# Side-chain changes in a minibinder against pseudaminic acid cytidylyltransferase

A phenylalanine stands out from a helix near the C-terminus of the target, bacterial pseudaminic acid cytidylyltransferase. Two helices of an 83-residue minibinder lie across this helix, and the second also reaches a neighboring loop. All structures and binding effects described here are computed, not measured in experiments.

Target sequence: MDAKTIAVIPARGGSKRIPRKNIKPFCGKPMIAYSIEAAIRAGIFDEIIVSTDDEEIADIAKNAGASVPFMRPKELSDDFTATGAVVEHAIKFLQARGDRIKFVCTIYATAPLIDEFYIKLGLEKLRASNAKNAFSCTSMPFPIWRTFKIAKDGRCEMFWRENFAKRSQDLEEAYQDAGQFYWTNLDAPSSDEIFFGRDSIAIVLPRHLVQDIDTPQDWIRAEFLYEAVQKSREKA

Starting binder sequence: SDELLRDMIDVLAQKLRDDDFDSMIKSALLDVLADFIQEADSSDTFAKLRDLLREIQEQSPGDPEIQRQAESVARQLERAEAR

This is the structural model for those sequences.
């Protein structure tokens, strides 16, 4: 059997800032449905797995077309469990079932602006480069190289004083993690423990397709962006 | 694409006219405009952003937090347009 390409969508039932975030209705559908549907539309996954400790989330995920081959163990379901551990558990479960896995895409359950074009681009870039990872990112909205901290005495201290007089267009553009998807080639070697290093290829997204959802205001912003994008695409 | 941005701005402007937004919703809209400013690349797009920003301010005469946020977004727009 040839090696499989899988998606893993971690989605636990507990959430502190937005109760039931992963299944709360977003523009009329459960939040997690957007990630599941984008993975289906990408058409590149042998299996799309939702890892959850919650039976209601499992039911919603199955109805949206995802697989839930296990319930996430309680020791991997607390507030402090790293996403990497959740994904590793899913990979080991599938391997114990007899699957041979090469490519894994971790997809956040709260990524309603996710677009299958960029998911597919991530795999394409990963295959072409033999890199270990390919992941979604977007540009910073300001030149971080002129930033400063506020010391305990309330005084400012620039991180890079040499940049004080430089114009923004003369400073290198900085990027941030978009918080949407992360590809890994399990067969590729890792040369660095740091994810944001040369083992990884960045997939740059337009800023209007990126919104981390941590607060109720973030939710409202994401709904505005989603509606605008959808209505704009209907006119094309 | 700037054409896509202009279409999205038009959608948001219509929602502002059709709905009665409270301060939290207007604040979220201002955040979205700030994001669009960073992607805008034409005078037509900057003009639409400026018009929508002004409309939000005009609907919020007694809201100093919205006015302060809108002024911050206006400065971002000026810097982006001057580029």
């Amino acid at each position: 059997m040839d090696a499989k390409t899988i998606a893993v969508i971690p989605a636990r039932g507990g959430s502190k800032r937005i109760p039931r975030k992963n299944i709360k209705p977003f523009c009329g559908k459960p939040m997690i449905a957007y990630s599941i549907e984008a993975a289906i539309r990408a058409g590149i996954f042998d299996e799309i797995i939702v890892s959850t400790d919650d039976e209601e989330i499992a039911d919603i995920a199955k109805n949206a077309g995802a697989s839930v081959p296990f319930m996430r163990p309680k020791e991997l379901s607390d507030d402090f469990t790293a996403t990497g551990a959740v994904v590793e558990h899913a990979i080991k479960f599938l391997q114990a079932r007899g699957d041979r896995i090469k490519f894994v895409c971790t997809i956040y359950a709260t990524a309603p602006l996710i677009d299958e074009f960029y998911i597919k681009l991530g795999l394409e870039k990963l295959r072409a480069s033999n890199a270990k990872n390919a992941f979604s990112c977007t540009s910073m909205p300001f030149p971080i190289w002129r930033t400063f901290k506020i010391a305990k005495d309330g005084r400012c201290e620039m991180f890079w004083r040499e940049n004080f007089a430089k114009r923004s267009q003369d400073l290198e553009e900085a990027y941030q993690d978009a918080g949407q998807f992360y590809w890994t080639n399990l067969d590729a070697p890792s040369s660095d423990e740091i994810f944001f290093g040369r083992d990884s290829i960045a997939i740059v997204l337009p800023r209007h397709l990126v919104q981390d959802i941590d607060t109720p205001q973030d939710w409202i912003r994401a709904e505005f962006l989603y509606e605008a994008v959808q209505k704009s695409r209907e006119k094309a | 694409s700037d054409e896509l941005l202009r279409d999205m701005i038009d959608v948001l402007a219509q929602k502002l006219r059709d709905d009665d937004f409270d301060s939290m919703i207007k604040s979220a809209l201002l955040d979205v405009l700030a994001d669009f400013i960073q992607e805008a690349d034409s005078s037509d797009t900057f003009a639409k952003l400026r018009d929508l920003l002004r409309e939000i301010q005009e609907q919020s005469p007694g809201d100093p937090e919205i006015q302060r946020q809108a002024e911050s977004v206006a400065r971002q727009l000026e810097r982006a347009e001057a580029r």

Each mutant is compared with the parent, the best design up to that point. Changes are always in the binder, and residue numbers above 200 belong to the target.

## E39R

Predicted affinity decreases with E39R. In the parent, E39 on helix 2 lies against the target's R207 and H208, hydrogen bonding to their backbone and to the H208 side chain. The mutant cannot be placed reliably, so its contacts are unknown. Arginine probably fails to replace the carboxylate as a hydrogen-bond acceptor, and it brings positive charge close to R207.

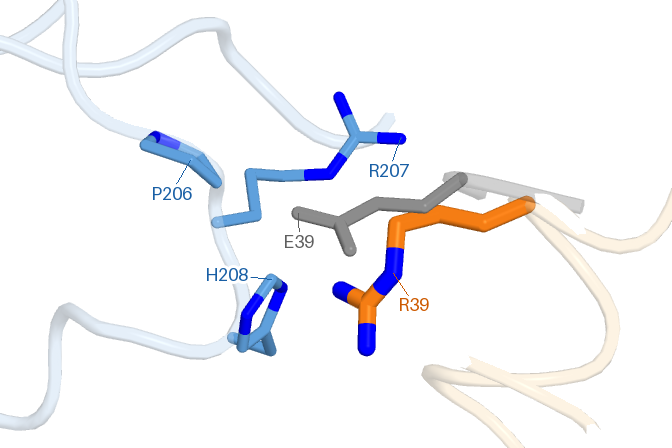
E39R beside P206, R207 and H208, with the old side chain gray, the new one orange and target residues blue. Each close-up shows one of several predicted models, with close polar atoms joined by dashes; a bond that most other predictions lack is treated as absent in the text.

## M24D

M24D leaves predicted affinity about the same. The helix 2 methionine rests on the target's I220, whereas aspartate only grazes Q217, and binder D31 loses its hydrogen bond to Q217. Neither lost contact appears to matter much.

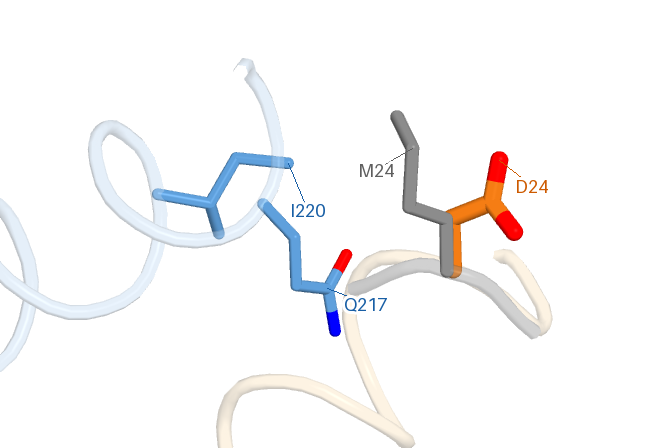
M24D with the target's Q217 and I220.

## D35L

With D35L, predicted affinity increases sharply. The aspartate on helix 2 hardly reaches the target's R207, but leucine packs against both R207 and H208, and binder Q38 gains a hydrogen bond to R207. The arginine's hydrocarbon stem and the histidine's ring likely offer a surface that a nonpolar side chain can cover. D35L is carried forward.

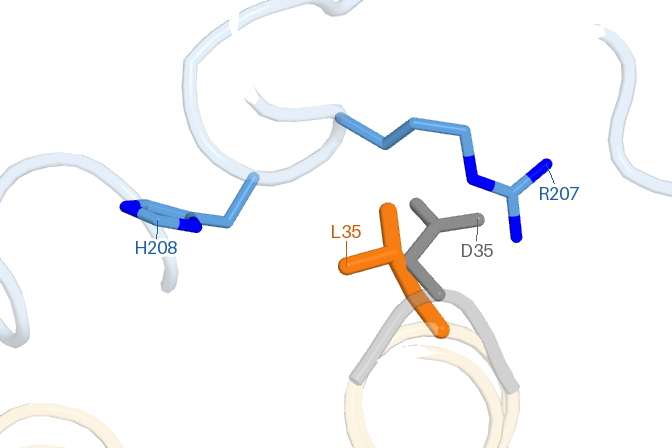
D35L with the target's R207 and H208.

## V32A

V32A causes a large decrease in predicted affinity. Valine sits midway along helix 2, against the target's R221 and L225. No dependable binding arrangement emerges for the mutant, but trimming the side chain to a methyl group plausibly leaves a gap in the interface.

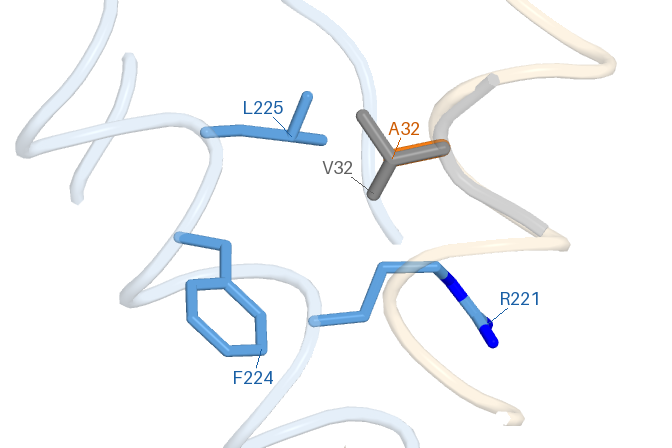
V32A with the target's R221, F224 and L225.

## I25Q

Predicted affinity increases when the I25Q change is made. Isoleucine, early in helix 2, packs against the target's F224, while glutamine only brushes F224 and I220. Binder A28 also gains contact with R221. A small shift in how the helix sits may help, though the contacts do not clearly explain the gain. The parent is now D35L/I25Q.

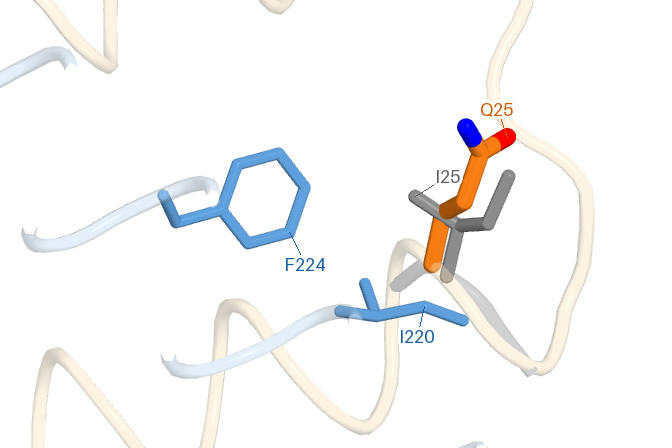
I25Q with the target's I220 and F224.

## A28S

A28S makes little difference to predicted affinity. Like alanine, serine fits between helix 2 and the target's I220, R221 and F224, and it adds a hydrogen bond to the Q217 backbone. That bond may only repay the cost of taking the hydroxyl out of water. The parent keeps alanine.

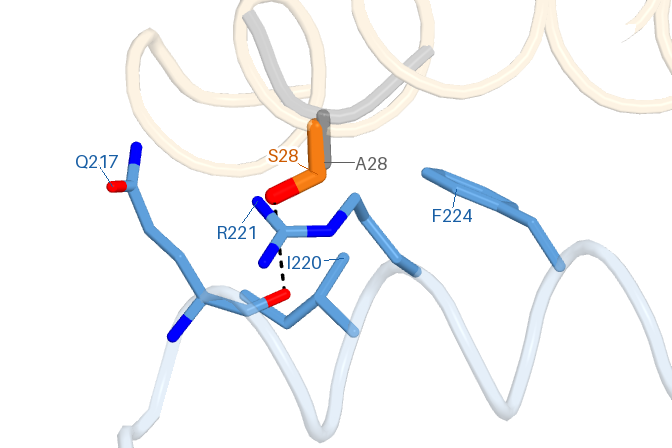
A28S among the target's Q217, I220, R221 and F224.

## E3A

Predicted affinity holds steady with E3A. Neither side chain makes lasting contact with the target from this position at the start of helix 1, so the charge seems dispensable. The change is not retained.

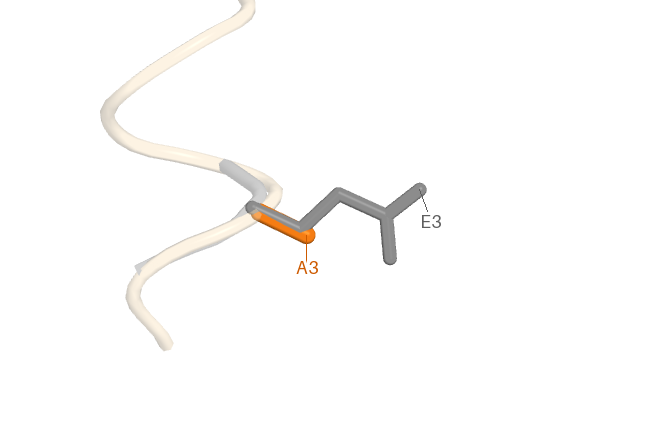
E3A, with no target residue close enough to be drawn.

## L35E

L35E brings a steep decrease in predicted affinity. Glutamate forms a salt bridge with the target's R207, and binder E39 gains contact with that arginine. However, the leucine's packing on R207 and H208 disappears, as does the hydrogen bond from binder Q38 to R207. Pairing the charges apparently does not make up for uncovering this surface.

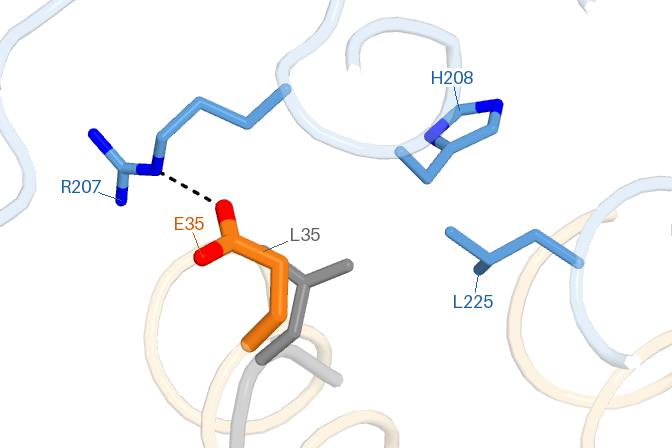
L35E with the target's R207, H208 and L225.

## D7N

For D7N, predicted affinity is essentially unchanged. Aspartate and asparagine both lie against the target's S232 from helix 1, suggesting that this contact does not depend on charge. D7 stays in the parent.

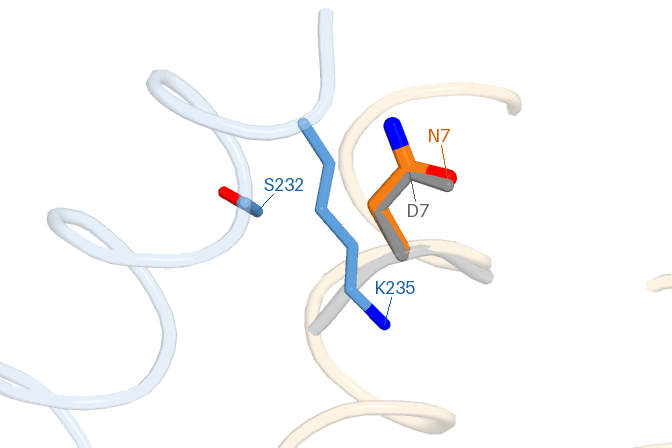
D7N with the target's S232 and K235.

## L12I

Predicted affinity decreases greatly with L12I. The helix 1 leucine packs against the target's F224 and A228, but isoleucine keeps only A228. A new salt bridge between binder D7 and target K235 does not compensate. Isoleucine is the same size as leucine but branches nearer the backbone, which probably spoils the fit to the aromatic ring.

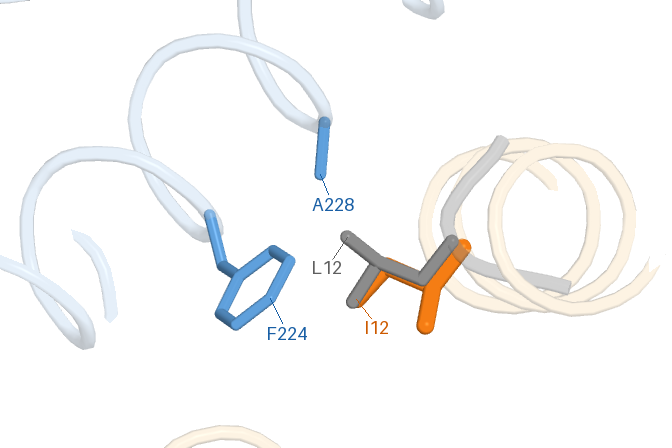
L12I with the target's F224 and A228.

## L12F

L12F decreases predicted affinity by a wide margin. Phenylalanine touches the target's F224 and A228 just as leucine does, so the contacts alone do not account for the loss. Its larger, flat ring may fit poorly in a space that suits leucine.

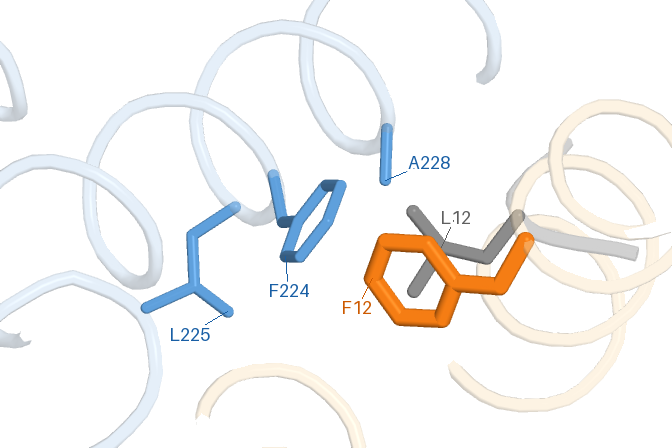
L12F with the target's F224, L225 and A228.

## L29K

A large decrease in predicted affinity follows L29K. Lysine still reaches the target's F224 from helix 2, and binder Q25 comes to rest on the ring, but binder L12 loses its contact there. A charged side chain likely disturbs the nonpolar cluster that the two binder helices form around F224.

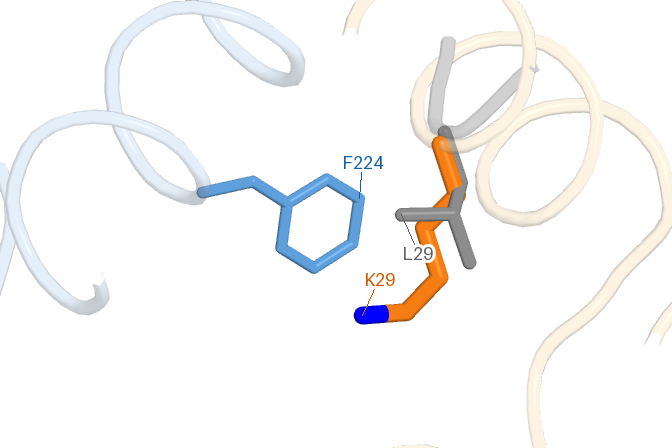
L29K with the target's F224.

## D31G

D31G has no clear effect on predicted affinity. The helix 2 aspartate hydrogen bonds to the target's Q217 and both packs against and forms a salt bridge with R221, whereas glycine scarcely meets R221. These largely polar contacts seem to add little, perhaps because water can replace them. The parent retains D31.

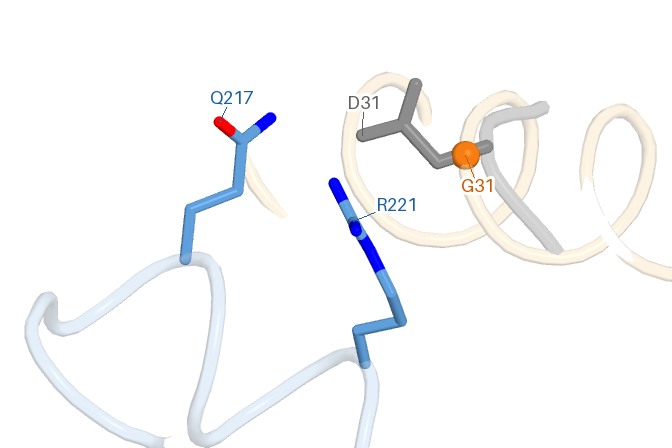
D31G with the target's Q217 and R221.

## L35D

Predicted affinity decreases strongly with L35D, which restores the starting residue. Aspartate gives up the packing on the target's R207 and H208 and forms a salt bridge with R221. Binder D31 loses its own bridge to R221, and binder Q38 its hydrogen bond to R207. Both acids tried here fare much worse than leucine, consistent with a need for nonpolar cover.

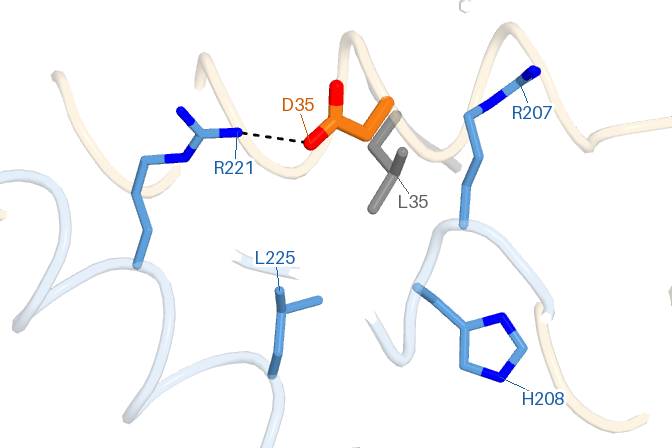
L35D with the target's R207, H208, R221 and L225.

## K15R

K15R leaves predicted affinity roughly level. The helix 1 lysine touches the target's F224 and E227, forming a salt bridge with the latter. Arginine keeps the packing and bridge with E227 but no longer touches F224. Either basic residue appears adequate, and lysine stays.

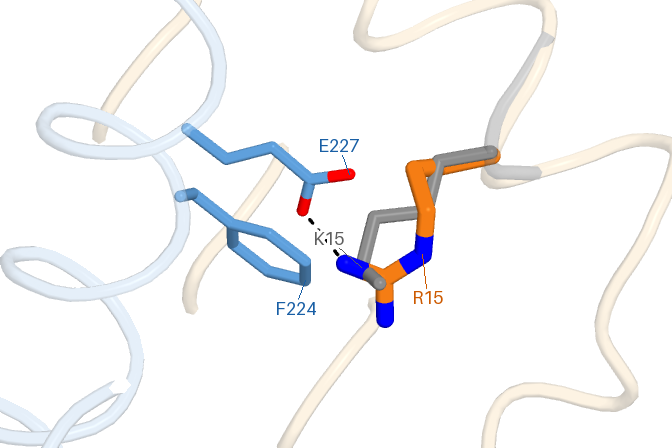
K15R with the target's F224 and E227.

## L12Q

With L12Q, predicted affinity decreases markedly. Glutamine keeps the leucine's contacts with the target's F224 and A228 and adds a hydrogen bond to the F224 backbone. Binder Q25 gains contact with F224, while binder L29 loses it. Burying an amide is probably costly, and since the nonpolar replacements also lose, position 12 seems to need leucine's shape as well as its hydrophobicity.

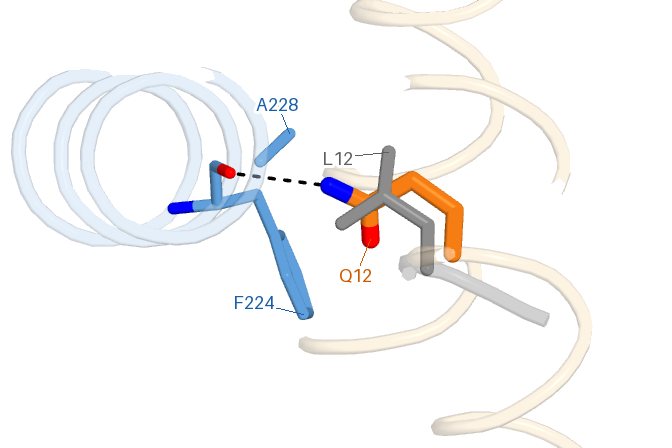
L12Q with the target's F224 and A228.

## The resulting design

The best design overall is D35L/I25Q. Its predicted affinity is far higher than that of the starting binder, and its interface is modelled with confidence.

Final binder sequence: SDELLRDMIDVLAQKLRDDDFDSMQKSALLDVLALFIQEADSSDTFAKLRDLLREIQEQSPGDPEIQRQAESVARQLERAEAR

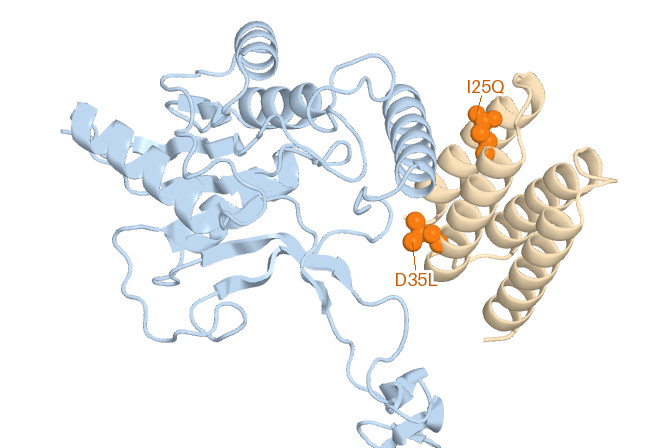
The whole final complex, with the target pale blue, the binder pale orange and the changed side chains, Q25 and L35, as orange spheres.

## What this target wants from a binder

The predictions favor closely fitted aliphatic side chains along the target helix: leucine at binder position 12 against F224 and A228, leucine at 29 against F224, and valine at 32 against R221 and L225. At the target's R207/H208 loop, they favor leucine at 35 for packing and glutamate at 39 for hydrogen bonding. Glutamine is preferred to isoleucine at 25, for reasons that remain unclear.

Binder positions 3, 7, 15, 24, 28 and 31 tolerate the replacement tried at each. The changes to avoid, by these predictions, are isoleucine, phenylalanine or glutamine at 12, lysine at 29, alanine at 32, an acid at 35 and arginine at 39. At positions 12 and 35, a new hydrogen bond or salt bridge is not predicted to make up for a well-fitted leucine.